# Minibinder design against a Selenomonas Knr4/Smi1-like domain-containing protein

Target sequence: MLNKEVYLTFNEIKKIIERNKEEVLFISGGLSDVDIFEMEKELGVRFPIEYRMFLKEYGASSVLGITIFGVAAPPYPSVVEITKEYRRYGLPKNYVVYENCDEYVNCIDVDYNSAKYGGTISWSYVDKIAYYDSNNFFDSYLMELRESEDNL

Starting binder: MTFEEFLEGLKRRLRQYPNRKAQKAFVDELKREQPELIRAYRAASRAAFRAGDQRLIRLRRKIGRLLR

Predicted structure:
């Protein structure tokens, strides 16, 4: 049941990307389990299933003006590089930065012992403020894709 | 003029363009021609985030993606 809902949401994401090929700046290409394990090891975290599935499928992406970090795609950093950079700015170690939204960054909460494990947070390094956003990475990404696909 | 009024005005102007690509081209030109306006936008956007104004944070998100 849990796995089915995760796959259904991911299928919606894939459909939006497929029908908007003209709005793809890049898709880096999927990562192996070994690649993902090395990222987790460098950060000292465990990625939730949704973000792991994204990395396996896309590696990193920029679609409809939405850039999701993963593998390095210069000039865009890897998720490891940007998360370590934000840790120097005071980011809690249980946050993984997956998107830069200018005034704030979007993060996944990877505290395995938290009721909020896998949820997404919008974090401002200037104010050290965190707001809870979505229940998981796929819900966040799907919402942004739908918003961007809809005209104003 | 309030930040919300600015965003709504910008939305009205953007709706005159036929698609997202044309909207982005307009915004890219705005960034080049009116950097002071973009700086004012960023300051107001940060203030909205600091205040926890969820409606403004969400409203600004769509326009922010065009500005990136």
């Amino acid at each position: 049941m849990l796995n089915k809902e995760v796959y259904l949401t991911f299928n919606e994401i894939k459909k939006i990307i497929e029908r908007n090929k003209e709005e793809v700046l890049f898709i880096s290409g999927g990562l192996s389990d070994v690649d993902i394990f090395e990222m987790e090891k460098e950060l000292g975290v465990r990625f939730p299933i949704e973000y792991r599935m994204f990395l396996k499928e896309y590696g990193a992406s920029s679609v409809l003006g939405i850039t999701i970090f993963g593998v390095a795609a210069p000039p865009y950093p890897s998720v490891v590089e940007i998360t370590k950079e934000y840790r120097r700015y005071g980011l809690p170690k249980n946050y993984v930065v997956y998107e830069n939204c200018d005034e704030y960054v979007n993060c996944i909460d990877v505290d395995y012992n938290s009721a909020k494990y896998g949820g997404t947070i919008s974090w401002s390094y200037v104010d050290k403020i965190a707001y809870y956003d979505s229940n998981n990475f796929f819900d966040s990404y799907l919402m942004e894709l739908r918003e961007s696909e809809d005209n104003l | 003029m309030t930040f919300e009024e600015f965003l709504e005005g910008l939305k009205r102007r953007l709706r005159q363009y036929p698609n997202r690509k044309a909207q982005k081209a307009f915004v890219d030109e705005l960034k080049r021609e009116q950097p002071e306006l973009i700086r004012a936008y960023r300051a107001a956007s940060r203030a909205a985030f600091r205040a926890g104004d969820q409606r403004l944070i969400r409203l600004r998100r769509k326009i922010g993606r065009l500005l990136r």

All structures and binding outcomes here are computed predictions, not measurements.

## 1. Q16A and F49E

What happens to predicted binding with the binder changes Q16A and F49E is that it drops sharply, leaving no reliable pose. Gln16, in helix 1, has no lasting target contact. Phe49, in helix 3, rests against the target's Tyr104, Ser122, Ser124, Ile129 and Tyr131. Putting a charge into this partly aromatic patch is the likelier cause, though the changes are tested together.

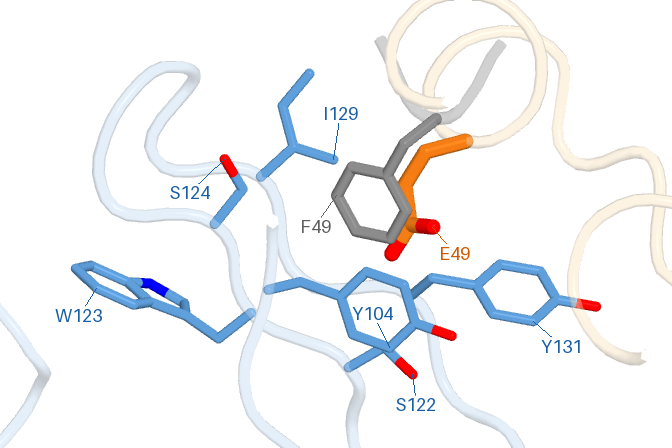
F49E beside target Tyr104, Ser122, Ile129 and Tyr131, with the old side chain gray, the new one orange and target residues blue. Each close-up shows one of several predicted models, with close polar atoms joined by dashes; some don't hold up in repeat predictions, and the text doesn't count them.

## 2. F49I and I63V

From what the model says, F49I with I63V likely diminishes binding greatly, and the binder cannot be placed with confidence. Ile63, in helix 4, makes no consistent target contact. Isoleucine keeps position 49 hydrophobic, but its branched shape may not cover the patch as a flat ring does. I63V could also disturb the binder's own packing.

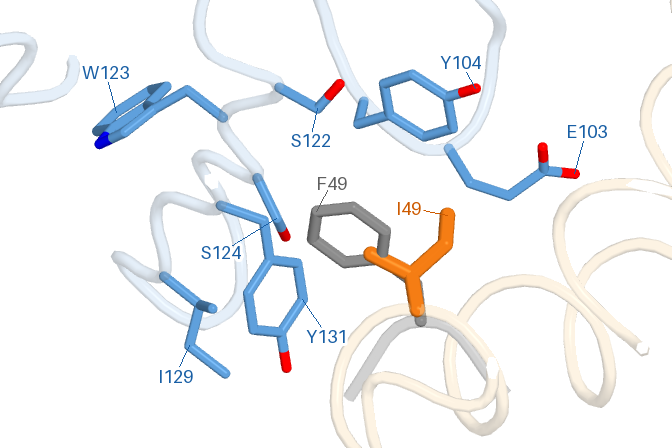
F49I, laid onto the earlier pose, near target Tyr104, Ile129 and Tyr131.

## 3. R15E and S45L

Predicted outcome of R15E and S45L: a much less stable complex, with no dependable pose. Arg15, in helix 1, lies against the target's terminal Leu152 and hydrogen-bonds to its backbone. Ser45, in helix 3, hydrogen-bonds to target Glu103. Glutamate brings negative charge to an acidic surface, and leucine lacks serine's hydroxyl, so either could be responsible.

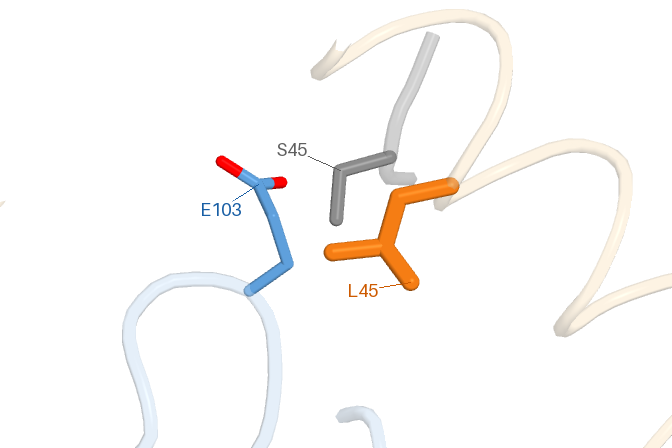
S45L beside target Glu103.

## 4. K21Y and L66Y

With K21Y and L66Y, predicted binding falls steeply and no convincing pose emerges. Lys21, in helix 2, only grazes target Glu23, and Leu66, in helix 4, only grazes target Leu152. Such light contacts do not explain the loss, although two bulky rings may crowd the interface or the binder's fold.

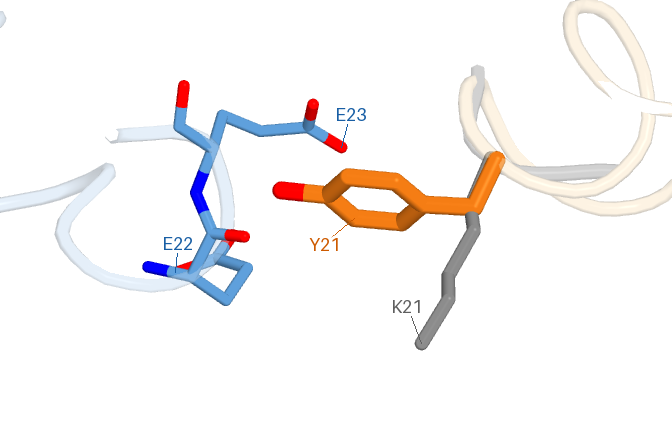
K21Y, laid onto the earlier pose, near target Glu22 and Glu23.

## 5. F49Q

According to the model, F49Q likely weakens binding severely, again without a reliable pose. This single change isolates the binder's Phe49. Glutamine is uncharged, yet it cannot replace the ring against the target's Tyr104, Ile129 and Tyr131. Together with steps 1 and 2, this suggests that the patch needs a broad aromatic face.

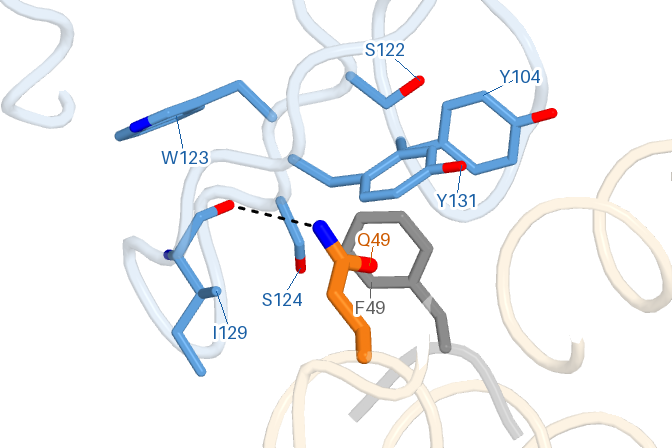
F49Q among target Tyr104, Ser122, Ile129 and Tyr131.

## 6. R20Y and R68E

Predicted outcome of R20Y and R68E: a more stable complex, and both changes carry forward. In helix 2, Arg20 forms a salt bridge with target Glu23 and hydrogen bonds to Ser148 and the Leu64 backbone. Tyr20 instead lies against Leu64 and Gly65, while its backbone hydrogen-bonds to Glu23.

At the binder's tail, Glu68 replaces Arg68's salt bridge to target Asp102 with hydrogen bonds to Asn100 and the Asp102 backbone. Helix 1 also loses several contacts with target Leu152, as Lys11 pairs with Glu147 and Arg15 reaches Asn151. The gain may reflect this broader resettling, and neither change can be credited alone.

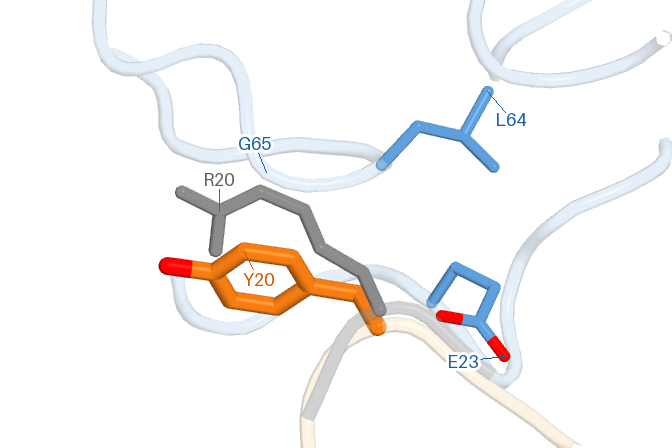
R20Y near target Glu23, Leu64 and Gly65, with the old binder laid onto the new pose.

## 7. K62V

What happens to predicted binding with K62V is that it goes down a long way, so Lys62 stays. Both side chains touch target Asn151 from helix 4. Elsewhere, the binder's Ser45 loses its hydrogen bonds to target Tyr104, and Arg42 replaces Arg46 in a salt bridge with Glu103. The local contact does not explain the drop, but short, β-branched valine is a poor helix former and may unsettle helix 4.

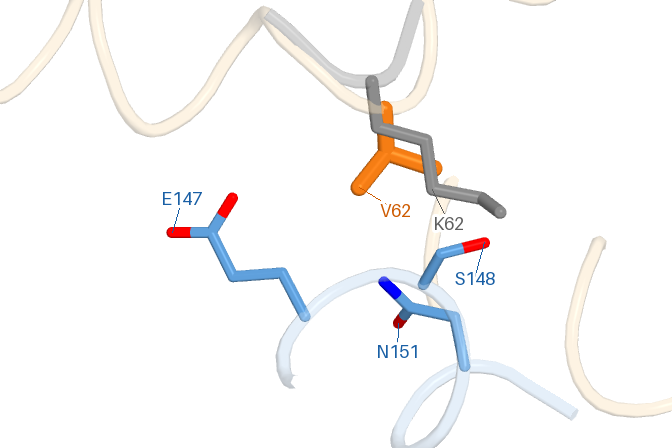
K62V near target Glu147, Ser148 and Asn151.

## 8. R60M and R61K

From what the model says, R60M with R61K likely has little effect on binding, and neither is kept. Both lie in helix 4. Met60 rests on target Tyr104 as Arg60 does, suggesting that a long side chain can serve there without charge. Arg61 forms salt bridges with target Glu99, Asp133 and Glu144 and a hydrogen bond to Ser140. Lys61 keeps only the Asp133 bridge and lies against Cys101 and Glu144. A new bridge from binder Arg42 to target Glu103 may help offset the losses.

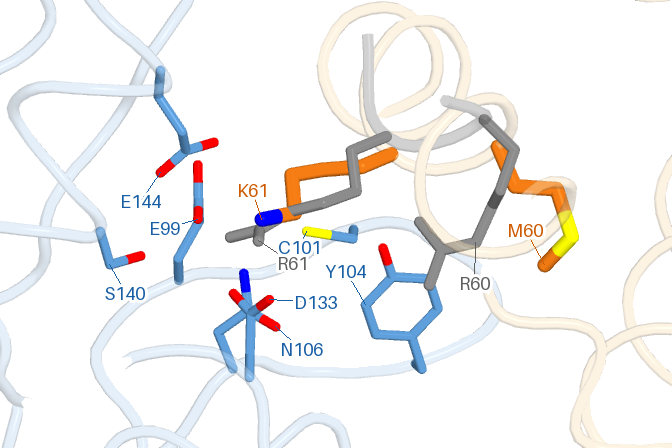
R60M and R61K near target Glu99, Tyr104, Asp133 and Glu144.

## 9. Y20F and Q23N

Predicted outcome of Y20F and Q23N: a strongly destabilized complex with no trustworthy pose. In helix 2, Phe20 removes the hydroxyl from the ring lying on target Leu64 and Gly65. Asn23 shortens a side chain that just brushes target Asn151 and Leu152. Tyr20's hydrogen bond uses its backbone, so the contacts give no clear reason for so large a loss.

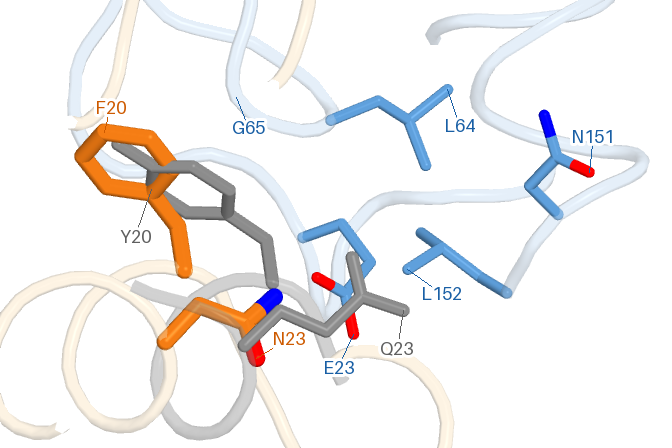
Y20F and Q23N near target Glu23, Leu64, Gly65, Asn151 and Leu152.

## 10. Y20Q

With Y20Q, predicted binding goes up, giving a new best design so far. The binder's Gln20 keeps the backbone hydrogen bond to target Glu23 and the contact with Leu64 and Gly65. It adds a hydrogen bond to Ser148, which may explain the gain. A ring is apparently unnecessary here, since a flexible amide can cover the same surface.

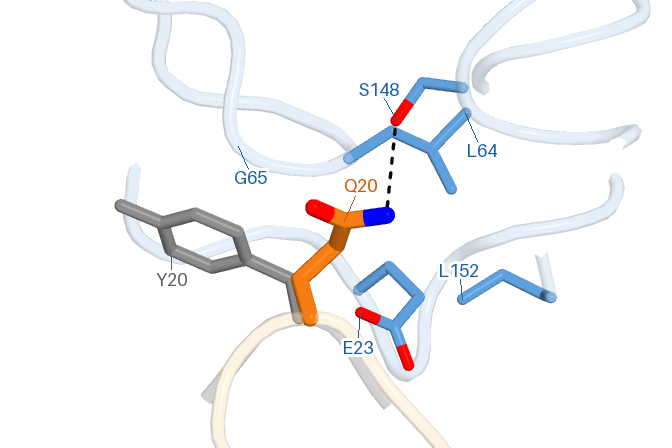
Y20Q beside target Glu23, Leu64, Gly65 and Ser148.

## 11. E8R and K62L

The model suggests that E8R with K62L likely enhances binding, and both changes are kept. Position 8, in helix 1, has no lasting target contact either way, though arginine may suit the target's overall negative charge. Leu62 gives up Lys62's hydrogen bond to target Ser148 but still touches Asn151, and it favors a helix more than valine does.

The binder's Arg60 gains a hydrogen bond to the target's Asp102 backbone, while Gln20 loses its bond to Ser148 and Arg46 its backbone bond to Tyr104. These contacts do not clearly explain the gain, and neither change is isolated.

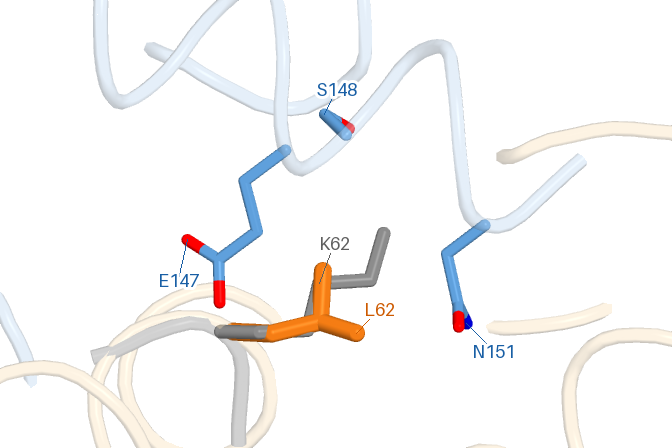
K62L near target Glu147, Ser148 and Asn151.

## 12. Q20Y

Predicted outcome of Q20Y: a complex of about the same stability, so Gln20 stays. Both residues touch target Leu64 and Gly65 and make the backbone bond to Glu23, while binder Arg61 gains salt bridges to target Glu99 and Glu144. Gln20 no longer bonds to Ser148 in the best design so far, which may be why its advantage from step 10 has faded.

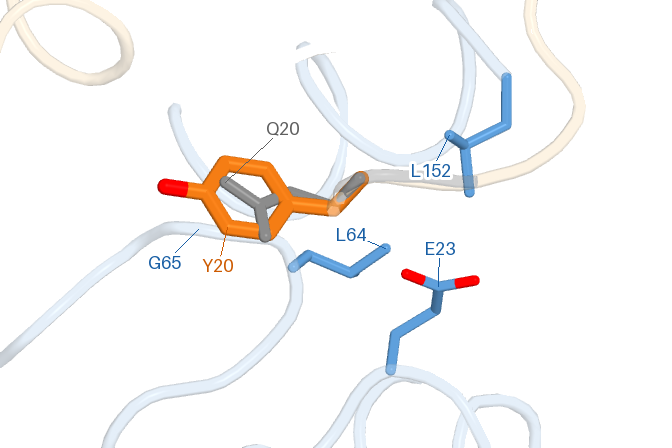
Q20Y beside target Glu23, Leu64 and Gly65.

## 13. K11N and R15Y

What happens to predicted binding with K11N and R15Y is that it plunges, and no pose is reliable. The binder's Lys11 forms a salt bridge with target Glu147, and both it and Arg15 lie against Asn151. The changes strip two positive charges from helix 1 beside the target's acidic final helix, a plausible cause of the loss.

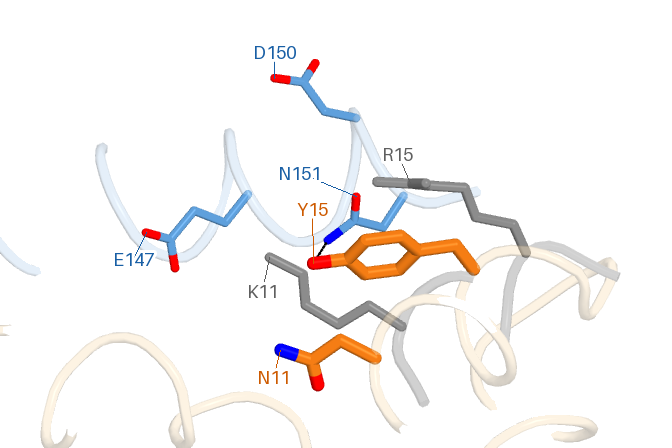
K11N and R15Y near target Glu147, Asp150 and Asn151.

## 14. Q20E and L67K

From what the model says, Q20E with L67K likely reduces binding drastically, leaving the pose uncertain. The binder's Glu20 has nearly glutamine's shape but places a negative charge near target Glu23. Lys67 replaces a helix 4 leucine that touches target Asp102. The lysine's charge looks suitable, but losing leucine may cost hydrophobic packing. The two effects cannot be separated.

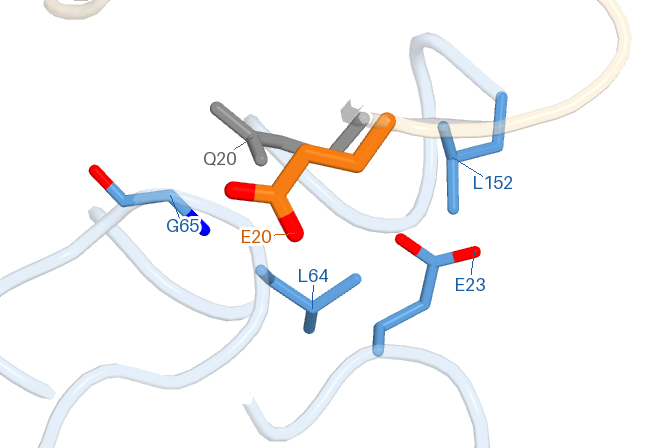
Q20E, laid onto the earlier pose, near target Glu23, Leu64 and Gly65.

## 15. R39E

Predicted outcome of R39E: an essentially unchanged complex, and the change is not kept. Neither residue makes a steady target contact from helix 3, and the only contact lost is between binder Lys11 and target Asn151. One charge reversal away from the interface seems tolerable.

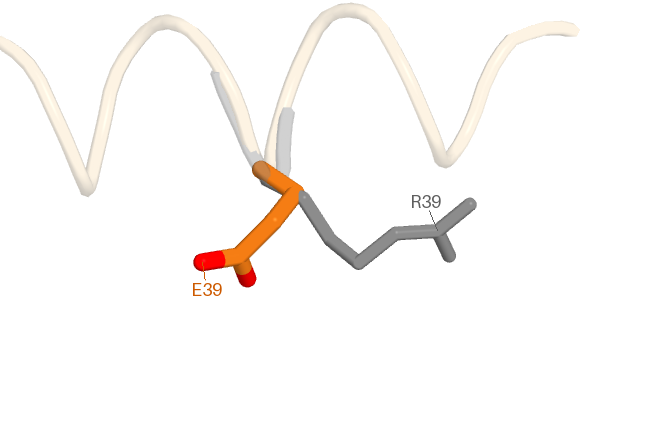
R39E, with no target residue close enough to be drawn.

## 16. Q20Y and R39E

With Q20Y and R39E together, predicted binding goes down, although each is about neutral alone. Tyr20 keeps Gln20's contacts, and Glu39 has none. The binder's Phe49 gains contact with target Ile129, but Lys11 loses both Glu147 and Asn151, and Arg61 leaves Cys101. These indirect losses may account for the decline, and they show why combinations need their own test.

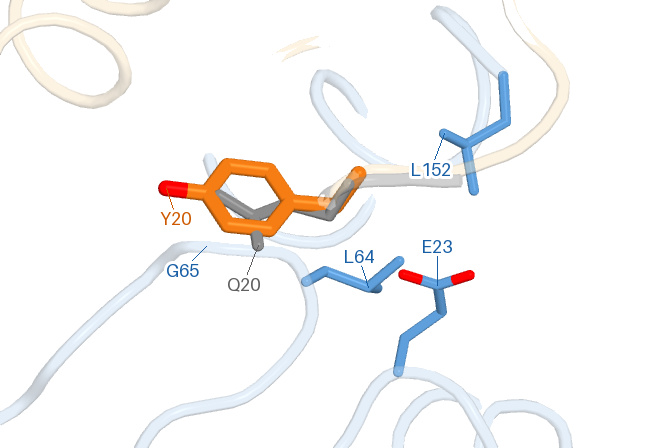
Q20Y beside target Glu23, Leu64 and Gly65.

## 17. R15Y and G64Y

According to the model, R15Y with G64Y likely diminishes binding heavily, and no credible pose results. Tyr15 replaces the arginine lying against target Asn151. Gly64, in helix 4, skims target Cys101 and Asp102, where a ring may not fit. Every replacement of Arg15 accompanies a large loss, but always alongside a second change.

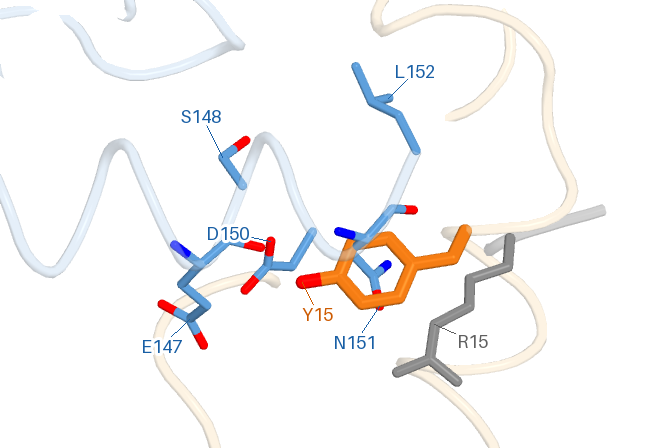
R15Y, laid onto the earlier pose, near target Glu147, Asp150, Asn151 and Leu152.

## What the predictions favor

The best design overall comes from step 11 and carries E8R, R20Q, K62L and R68E. It is predicted to bind far better than the starting binder, with a confidently modelled interface.

Final binder: MTFEEFLRGLKRRLRQYPNQKAQKAFVDELKREQPELIRAYRAASRAAFRAGDQRLIRLRRLIGRLLE

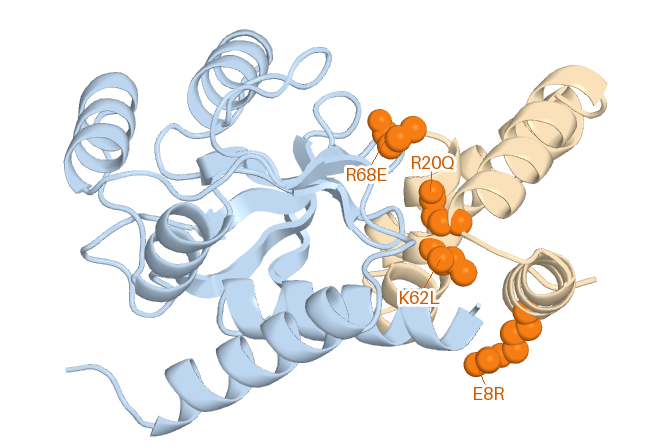
The final complex, with the target pale blue, the binder pale orange and side chains that differ from the start as orange spheres.

The predictions most clearly favor keeping the binder's aromatic Phe49 against target Tyr104, Ser122 and Tyr131, with binder Gln54 and Ile57 also covering Tyr131.

Around this patch, long, positive binder side chains meet target acids: Lys11 with Glu147, Arg42 with Asp102, Arg46 with Glu103, Arg50 with Asp127, Arg58 and Arg61 with Asp133, and Arg65 with Glu144 and Glu147. Most are not tested individually. Arg15 is worth keeping against target Asn151, while methionine at 60 and lysine at 61 are tolerated together.

At the edges, the predictions favor glutamine at binder position 20, against target Leu64 and Gly65, with tyrosine a less consistent alternative. Leucine suits position 62 beside target Asn151, at least together with Arg8. Glu68 is accommodated along target Asn100 to Asp102, despite the like charge of Asp102.

The changes to avoid most clearly are replacing the ring at 49 and putting valine at 62. Paired changes also caution against removing positive charge at 11 and 15, placing an acid at 20, and adding bulk at 21, 45, 64 or 66.